# Reshaping an antibody Fv against curli assembly protein CsgC

An arginine projects from the strands of CsgC, a curli assembly protein of the Enterobacteriaceae, and meets an aspartate and a tryptophan of the starting antibody Fv. Around it lie other basic residues, polar side chains and a small hydrophobic patch.

Target sequence: MYTMVLLAALSNQIVFDAQQQGSVWTVVPQVLLAQDCECQIQVEAVRKGSSGNSNTRQRSQAHIKGNAPFQVSRLAINVEPGDDLIIKVSVSDGKTVNLTQQWSPPGTL

Starting Fv: VH: QVQLQQSGAELVRPGTSVKISCKASGYTVTNLFTGWVKQRPGHGLEWIGDIFFGLDFANYNEKFKGKATLTADTSSSTAYMQLSSLTSEDSAVYFCATDDFFQDYWGQGTTLTVSS VL: DIQMTQSSSSFSVSLGDRTTITCKASEDINANFAWFQQKPGNAPRLLISGPGYLHTGVPSRFSGSGSGKDYTLSITSLQTEDVATYYCQQTRQYPWTFGGGTKLEIK

Computed backbone of the complex, before any changes:
């Protein structure tokens, strides 16, 4: 009981707040860390679709406060039926923080 | 143990084609980029392009479009680069490398010599 | 394309000394940047990403800094195993581009 509450409070994680309106997905990756971090963040968005392919990869440095959600970015991406989309977020300080998580629209991949 | 194992050295004639392989082991290649880099003797590094396993999606340096063709086979964890219409300027060492944020793995290099 | 310029092609430095290698981008790359080390006969090895993220297994005598267009690699207390060529790379915009390299030699 006490240990479970403490572990949940200390969990490092990346979560995706994703909403769809029509063919557009709005995706907000959020980072929750147990401690303050001078972290590197990489956001990759890879889309393969009938109207073309796109790829973005951006790396940045951020001050992430512990125990508060950190909003990495806000992505608005048009996804047609048959398109593939992968959003991958990586966070690291080169020591104890090493996280990666990916997201795809439901029913793909 | 993570490893990128490239195919062996090639000695070929001008005008031919060559296909270099890069087999990954010790990690999952799916939804990762694998990049290709050219290094001529005594020169720096040139990025040729990369390929995304899983979607078979490649990006090319414009300088190498028409010269290089990148493919990947996820089931064998192997990336391939084909170089066509070879000339002496294609003589170089070619590396494959992961483009992974946390990990930096490079193949051992493949020496290509194009001679008449 | 974003051009990466390393102003010096080579340095001669004494063991134990501090040295600094610089790299300049032709436009703001917002820390989408890396330093690589390459020894003769080997593949390159990632040392630093962003302005100063030191990768696993890289000795703490290596450090990086910079922002915008200007980036530096510092090596303190130089060791014999640090003899190598050092390349910078931008990952802001395709195609990725490398600097011309800086060869570090021991006096």
């Amino acid at each position: 009981m006490y240990t479970m509450v403490l572990l949940a409070a200390l969990s490092n994680q990346i979560v995706f707040d994703a909403q769809q309106q029509g063919s557009v997905w709005t995706v907000v990756p959020q980072v929750l860390l147990a401690q303050d971090c001078e972290c590197q963040i990489q956001v990759e968005a890879v889309r393969k679709g009938s109207s073309g392919n796109s790829n973005t990869r951006q790396r940045s440095q951020a001050h992430i406060k512990g125990n508060a959600p950190f909003q990495v970015s806000r992505l608005a991406i048009n996804v047609e039926p048959g398109d593939d989309l992968i959003i991958k977020v990586s966070v690291s300080d080169g020591k104890t923080v090493n996280l990666t998580q990916q997201w795809s629209p439901p029913g793909t991949l | 143990q993570v490893q990128l194992q490239q195919s062996g050295a090639e000695l070929v004639r001008p005008g031919t084609s060559v296909k270099i392989s890069c087999k990954a082991s010790g990690y999952t290649v799916t939804n990762l980029f694998t990049g290709w880099v050219k290094q001529r003797p005594g020169h720096g590094l040139e990025w040729i392009g990369d390929i995304f396993f899983g979607l078979d999606f490649a990006n090319y340096n414009e300088k190498f479009k028409g010269k290089a063709t990148l493919t990947a086979d996820t089931s064998s964890s192997t990336a391939y680069m084909q170089l066509s219409s070879l000339t002496s300027e294609d003589s170089a060492v070619y590396f494959c490398a992961t483009d992974d944020f946390f990990q930096d793995y490079w193949g051992q290099g493949t020496t290509l010599t194009v001679s008449s | 394309d974003i051009q990466m310029t390393q102003s010096s092609s080579s340095f001669s430095v004494s063991l134990g000394d501090r040295t600094t290698i610089t790299c300049k981008a032709s436009e703001d790359i917002n820390a989408n940047f890396a330093w690589f080390q390459q020894k003769p006969g080997n593949a390159p090895r990632l040392l630093i990403s962003g302005p100063g993220y030191l990768h696993t297994g890289v000795p703490s005598r290596f450090s990086g800094s910079g922002s915008g267009k200007d980036y530096t690699l510092s090596i303190t207390s130089l060791q014999t195993e640090d003899v190598a060529t050092y390349y910078c790379q931008q990952t802001r915009q395709y195609p990725w581009t490398f600097g011309g390299g800086t060869k570090l030699e021991i006096k």

All structures and outcomes here are a model's predictions, and none is a laboratory measurement. Numbering runs sequentially along each chain. Binder residues are labelled heavy or light, and each step applies its substitutions to the incumbent, the best design so far.

## Step 1: heavy p.Leu55Ile and heavy p.Phe101Glu

Heavy Leu55, in CDR-H2, rests against target Lys48 and Asp84. Heavy Phe101, in CDR-H3, covers target Gln40, Gln42, Arg59, Ser90 and Ser92.

The variant comes out far behind in the prediction and is dropped. The model cannot place it reliably, so no contacts explain the loss. Branching closer to the backbone or replacing a ring with a charge could each disturb the fit.

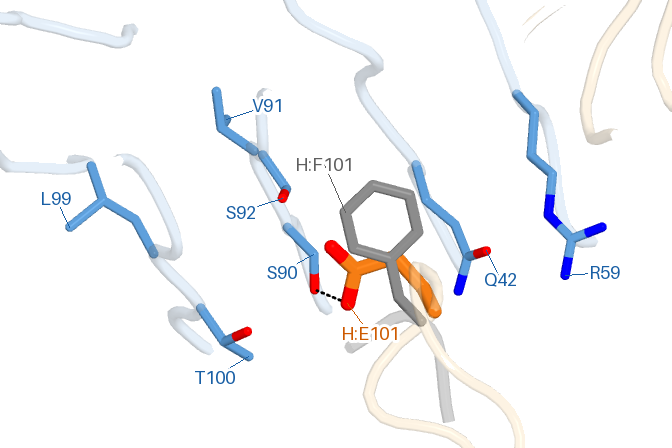
Heavy p.Phe101Glu near target Gln42, Arg59, Ser90 and Ser92, with the old side chain gray, the new one orange and target residues blue. Throughout, dashed lines are the polar contacts of just the one model drawn; the description keeps to bonds found in a majority of the models.

## Step 2: heavy p.Leu32Asn and light p.Trp96Tyr

Heavy Leu32, in CDR-H1, only grazes target Lys88, while light Trp96, in CDR-L3, lies against target Arg57.

Predicted affinity increases, and this becomes the incumbent. Heavy Asn32 hydrogen-bonds to Lys88, light Tyr96 to Arg57, and heavy Asn59 to target Asn55. Both new side chains offer an oxygen to a basic residue, a plausible benefit, though their shares cannot be separated.

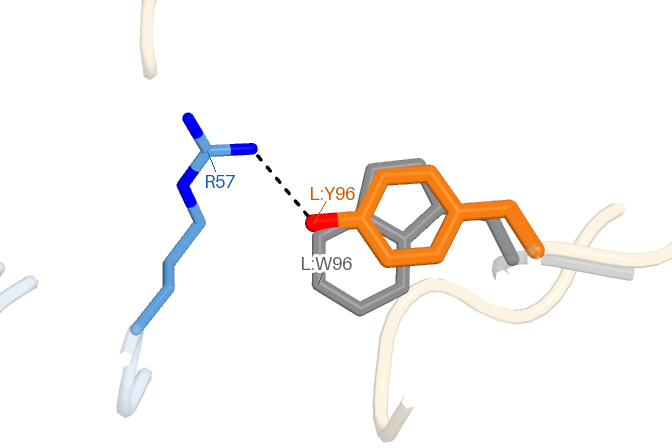
Light p.Trp96Tyr beside target Arg57.

## Step 3: heavy p.Phe33Ile and light p.Asn32Glu

Heavy Phe33 spans target Glu44, Val46 and Asn55. Light Asn32, in CDR-L1, makes marginal contact with target Arg59.

The pair is predicted to bind far more weakly, and the incumbent stays. No dependable structure emerges to show why. Glutamate near an arginine looks attractive, but any benefit it offers does not rescue this combination.

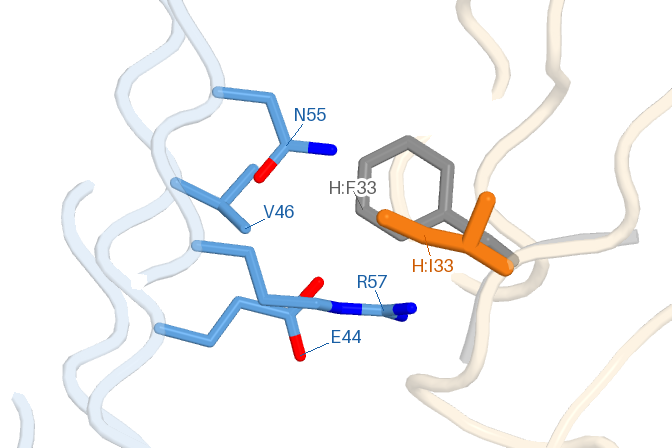
Heavy p.Phe33Ile with target Glu44, Val46, Asn55 and Arg57.

## Step 4: light p.Tyr53Phe and light p.Thr91Leu

Light Tyr53, in CDR-L2, contacts target Gln40, Asp93 and Gly94. Light Thr91 hydrogen-bonds to target Arg59.

This variant comes out ahead in the prediction and is carried forward. Light Phe53 settles against target Glu38, Cys39, Gln40 and Gln61, while light Leu91 just brushes Arg57 and Arg59. Heavy Asn31 also reaches target Gln102, and heavy Leu55 reaches target Ile86. The gain may reflect packing adjustments across both chains.

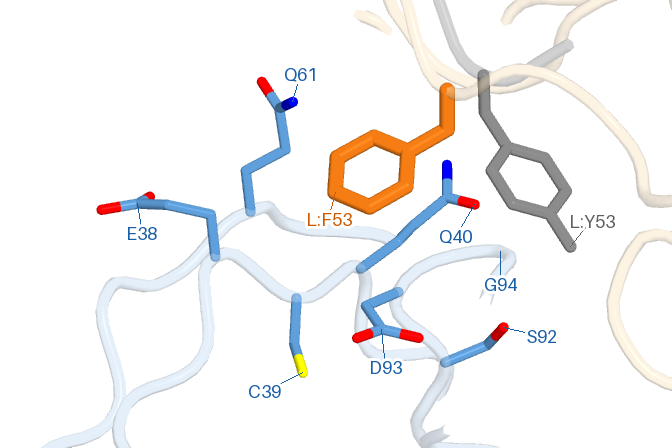
Light p.Tyr53Phe among target Glu38, Cys39, Gln40, Gln61 and Asp93.

## Step 5: heavy p.Phe57Val and heavy p.Asp99Glu

Heavy Phe57 lies along target Val46, Asn53, Ser54 and Asn55. Heavy Asp99 forms a salt bridge with target Arg57.

The design is predicted to bind more tightly and takes over as incumbent. Heavy Val57 keeps Val46 and Asn53, and heavy Glu99 keeps the bridge. The contacts reveal no obvious gain, although the longer acid may reach the arginine more comfortably.

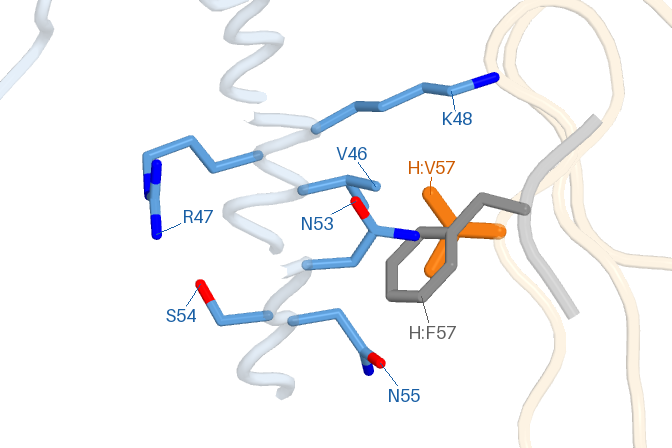
Heavy p.Phe57Val near target Val46, Asn53, Ser54 and Asn55.

## Step 6: heavy p.Asp50Tyr and heavy p.Leu55Met

Heavy Asp50 also forms a salt bridge with target Arg57. Heavy Leu55 sits among target Val46, Lys48, Asp84 and Ile86, its backbone hydrogen-bonded to Lys48.

Predicted affinity decreases, so neither substitution is kept. Heavy Met55 preserves those contacts and adds target Arg47. Heavy Tyr50 exchanges the bridge for a hydrogen bond to target Asn55, and heavy Phe33 loses Arg57. Poorer enclosure of that arginine is a possible cause.

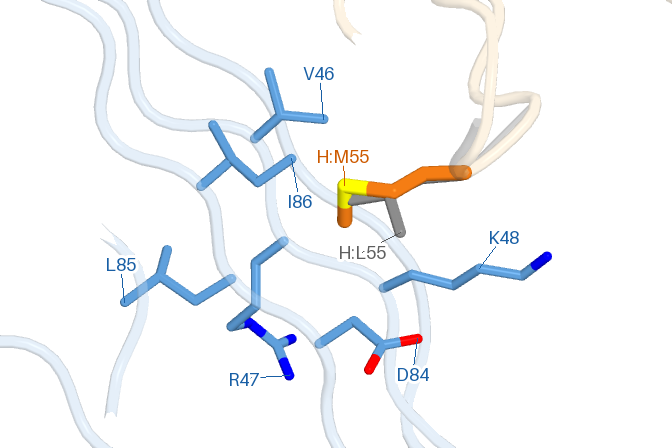
Heavy p.Leu55Met among target Val46, Arg47, Lys48, Asp84 and Ile86.

## Step 7: heavy p.Phe33Leu and heavy p.Phe102His

Heavy Phe33 touches target Glu44, Val46, Asn55 and Arg57, and heavy Phe102 leans on target Ser92 and Asn98.

Predicted binding is about the same, and the incumbent remains. Heavy Leu33 makes only glancing contact and the heavy Asp50 bridge disappears, but heavy His102 hydrogen-bonds to Ser92 and Asn98. These polar gains may offset the losses.

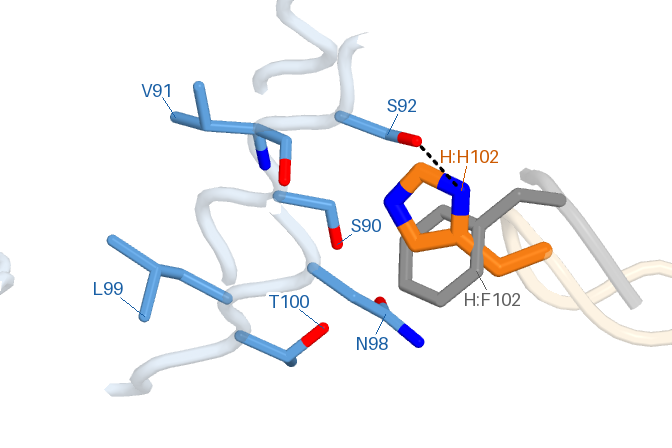
Heavy p.Phe102His beside target Ser92 and Asn98.

## Step 8: heavy p.Phe101His and light p.Tyr96Gly

Heavy Phe101 covers target Gln40 to Gln42, Arg59, and Ser90 to Ser92. Light Tyr96 touches and hydrogen-bonds to target Arg57.

The prediction is roughly level, leaving the incumbent in place. Heavy His101 moves to target Asn98, and light Gly96 has no lasting contact. Heavy Glu99 gains a bridge to Arg59 and heavy Phe102 reaches Gln42, so rearrangement may compensate.

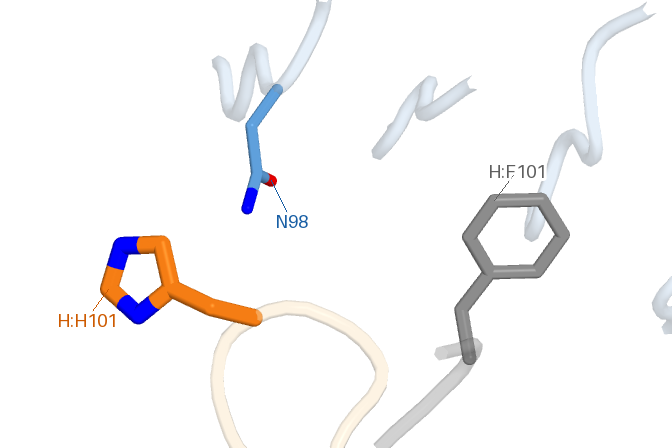
Heavy p.Phe101His near target Asn98, with the old binder laid onto the new pose.

## Step 9: heavy p.Phe101Asn and light p.Tyr94Leu

Heavy Phe101 starts from the same broad footprint, and light Tyr94 rests on target Asn55 with a hydrogen bond.

Predicted affinity hardly moves, and the pair is set aside. Heavy Asn101 hydrogen-bonds to target Asn98, light Leu94 skims Arg57, and heavy Asn32 loses its bond to Lys88. Again heavy Glu99 bridges to Arg59 and heavy Phe102 reaches Gln42, suggesting that neighbours can fill in.

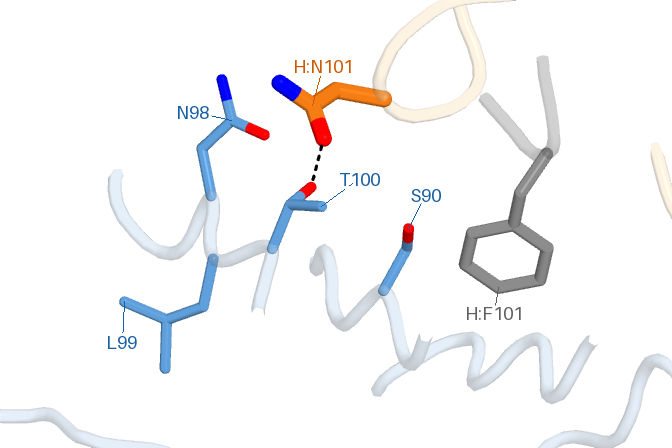
Heavy p.Phe101Asn near target Ser90, Asn98, Leu99 and Thr100, with the old binder laid onto the new pose.

## Step 10: light p.Phe53Tyr and light p.Tyr94Gln

Light Phe53 now contacts target Cys39, Gln40 and Asp93, while light Tyr94 holds target Asn55.

The variant is predicted to bind about as well and is not adopted. The restored light Tyr53 hydrogen-bonds to the backbone of target Glu38, whereas light Gln94 scarcely meets Asn55 and Arg57. Either ring seems acceptable at light 53.

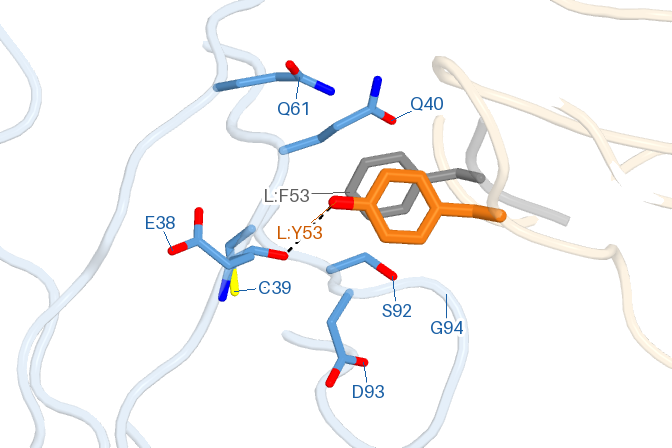
Light p.Phe53Tyr near target Glu38, Gln40, Asp93 and Gly94.

## Step 11: heavy p.Leu55Asp and light p.Tyr94Trp

Heavy Leu55 sits between target Val46, Ile86, Lys48 and Asp84. Light Tyr94 hydrogen-bonds to target Asn55.

Predicted affinity falls sharply, and the incumbent stands. With no trustworthy placement, the reason is conjecture: aspartate would bring charge against hydrophobic residues and another acid, and tryptophan might crowd its neighbours.

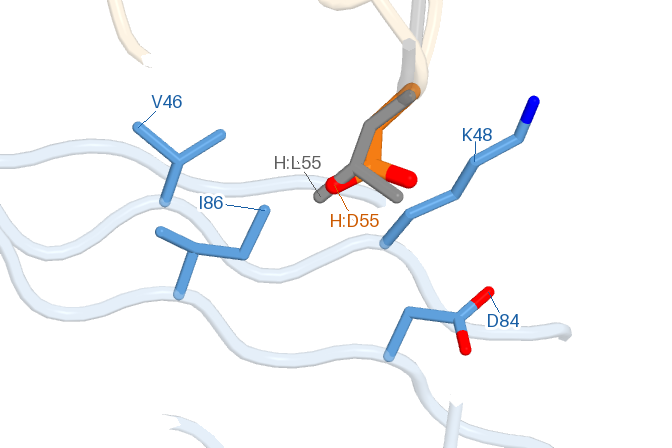
Heavy p.Leu55Asp, laid onto the earlier design's pose, among target Val46, Lys48, Asp84 and Ile86.

## Step 12: heavy p.Phe101Tyr and light p.Tyr96Gln

Heavy Phe101 stretches from target Gln40 across to Ser92, and light Tyr96 engages target Arg57.

The two designs tie, more or less, in the prediction, so the incumbent is retained. Heavy Tyr101 keeps Gln40, Gln42 and Arg59, while light Gln96 only grazes Arg57. As in step 8, the light Tyr96 hydrogen bond appears dispensable.

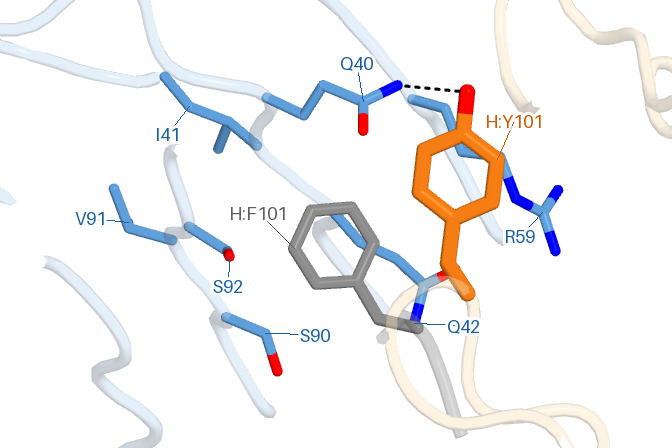
Heavy p.Phe101Tyr with target Gln40, Gln42, Arg59 and Ser92.

## Step 13: heavy p.Asn32Tyr and heavy p.Phe101Gln

Heavy Asn32 hydrogen-bonds to target Lys88, and heavy Phe101 covers the surface around target Gln42 and Arg59.

This pair is predicted to bind much worse and is discarded. Heavy Tyr32 hardly reaches Lys88, heavy Gln101 retains only Arg59, and heavy Asn31 loses target Ile86. Step 9 tolerates similar losses, so the difference may be tyrosine's bulk or the lack of compensating contacts.

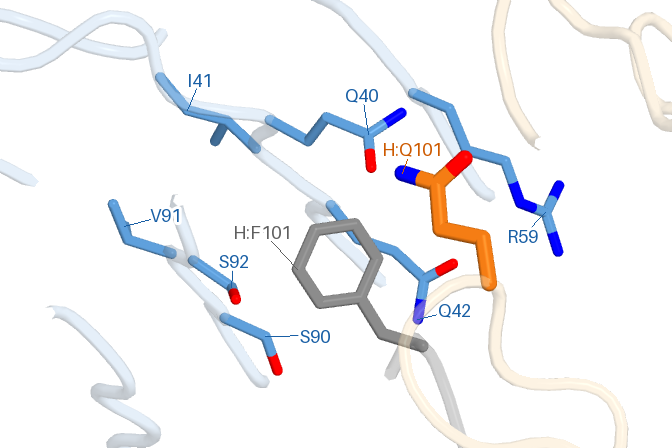
Heavy p.Phe101Gln near target Gln40, Gln42, Arg59 and Ser92.

## Step 14: heavy p.Asn31Leu and light p.Pro51Ala

Heavy Asn31 touches target Ile86, hydrogen-bonds to Gln102, and bonds through its backbone to Lys88. Light Pro51 rests on target Gln61.

The variant is predicted to bind better and becomes the incumbent. Heavy Leu31 keeps the packing and backbone bond, while light Ala51 makes no stable contact. CDR-H3 shifts: heavy Phe101 leaves target Ser90 to Ser92, its backbone and heavy Asp100 hydrogen-bond to Gln42, and heavy Glu99 adds a backbone bond to Arg57. These bonds, or leucine's hydrophobic match to Ile86, may explain the gain.

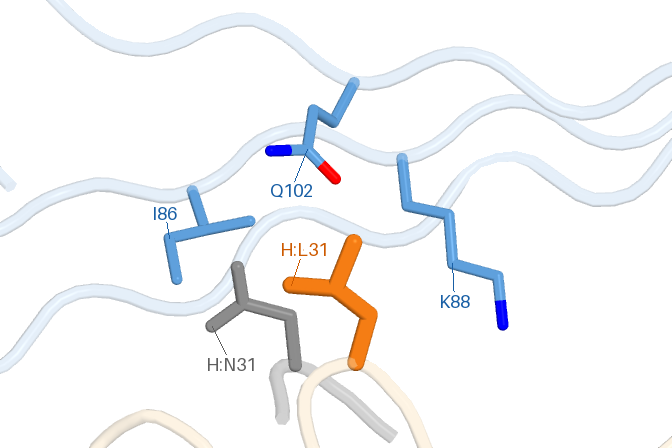
Heavy p.Asn31Leu beside target Ile86, Lys88 and Gln102.

## Step 15: heavy p.Leu31Lys and light p.Phe53Ile

Heavy Leu31 lies on target Ile86 and Gln102, and light Phe53 on target Cys39, Gln40, Gln61 and Asp93.

The pair comes out behind in the prediction and is not kept. Heavy Lys31 retains the contacts but puts positive charge near Lys88. Light Ile53 reaches only Gln40, and the CDR-H3 bonds to Gln42 vanish. Repulsion and lost ring coverage are both plausible costs.

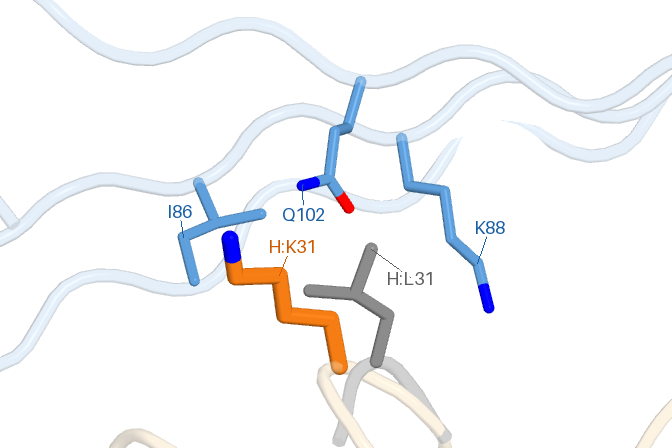
Heavy p.Leu31Lys beside target Ile86, Lys88 and Gln102.

## Step 16: light p.Asn30Glu and light p.Ala31Asn

Light Asn30 brushes target Arg59, and light Ala31 has no consistent partner.

Predicted affinity is essentially unchanged, and the incumbent holds. Light Glu30 still only brushes Arg59, and light Asn31 skims target Gln61. Both probably lie too far out to matter.

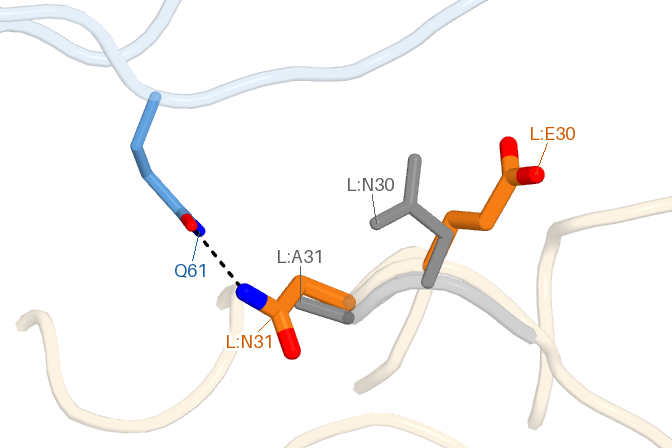
Light p.Asn30Glu and light p.Ala31Asn near target Gln61.

## Step 17: heavy p.Leu55Ile and light p.Gly50Asp

Heavy Leu55 contacts target Val46, Lys48, Asp84 and Ile86. Light Gly50 lies just within reach of target Gln40.

The variant is predicted to bind more weakly and is dropped. Heavy Ile55 trades Ile86 for target Leu109. Light Asp50 hydrogen-bonds to Gln40, but CDR-H3 loses its bonds to Gln42, perhaps outweighing that addition.

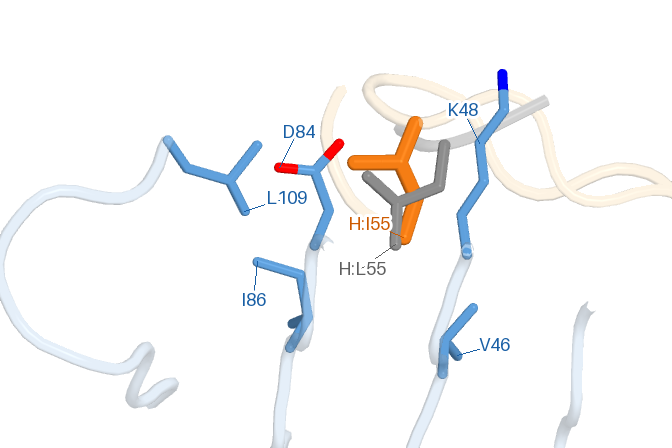
Heavy p.Leu55Ile among target Val46, Lys48, Asp84, Ile86 and Leu109.

## Step 18: light p.Leu91Asp and light p.Tyr96Ile

Light Leu91 lies against target Arg59 and bonds to it through the backbone. Light Tyr96 now only skims target Arg57 and Arg59.

Predicted affinity decreases, and the incumbent stays. Light Asp91 forms a salt bridge with Arg59, and light Ile96 grazes Arg57. However, heavy Phe33 and the heavy Glu99 backbone release Arg57, and heavy Asp100 releases Gln42. The new bridge apparently cannot pay for these losses.

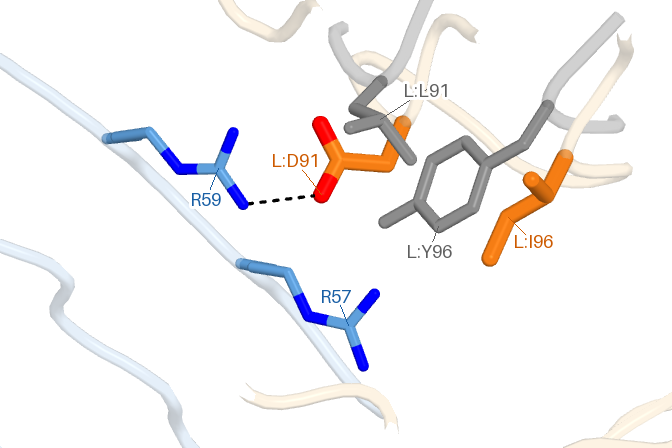
Light p.Leu91Asp and light p.Tyr96Ile beside target Arg57 and Arg59.

## The final design

The best design comes from step 14 and also carries the substitutions of steps 2, 4 and 5. It is predicted to bind far better than the start, with a confidently modelled interface.

Final Fv: VH: QVQLQQSGAELVRPGTSVKISCKASGYTVTLNFTGWVKQRPGHGLEWIGDIFFGLDVANYNEKFKGKATLTADTSSSTAYMQLSSLTSEDSAVYFCATEDFFQDYWGQGTTLTVSS VL: DIQMTQSSSSFSVSLGDRTTITCKASEDINANFAWFQQKPGNAPRLLISGAGFLHTGVPSRFSGSGSGKDYTLSITSLQTEDVATYYCQQLRQYPYTFGGGTKLEIK

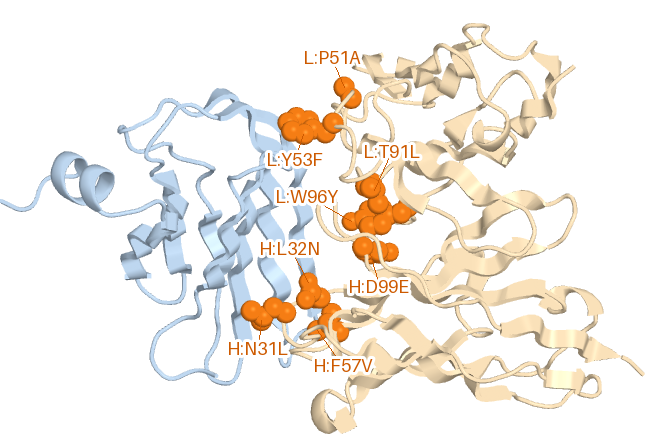
The final complex, with the target pale blue, the binder pale orange and side chains that differ from the start as orange spheres.

## What CsgC wants from a binder

Since substitutions come in pairs, single-position preferences are inferences. The predictions favor acids at heavy 50 and 99 around target Arg57, with heavy Phe33 alongside. They favor hydrophobic side chains over target Val46 and Ile86, supplied by heavy Leu31, Phe52, Leu55 and Val57, and a small polar residue at heavy 32 facing target Lys88.

Around target Gln40, Gln42 and Arg59, the favored arrangement combines an aromatic ring at light 53, leucine at light 91, and hydrogen bonds from heavy Asp100 and the heavy 101 backbone. Rings at heavy 101 and 102 cover this surface, though some polar replacements are tolerated. Light 94 and 96 accept several smaller residues.

The predictions argue against replacing heavy Leu55, placing lysine or tyrosine beside target Lys88, and adding acids merely because the site is basic. Variants with new acids at heavy 55 or 101, or at light 32, 50 or 91, all come out behind in the prediction. An added bond appears worthwhile only when the surrounding contacts survive.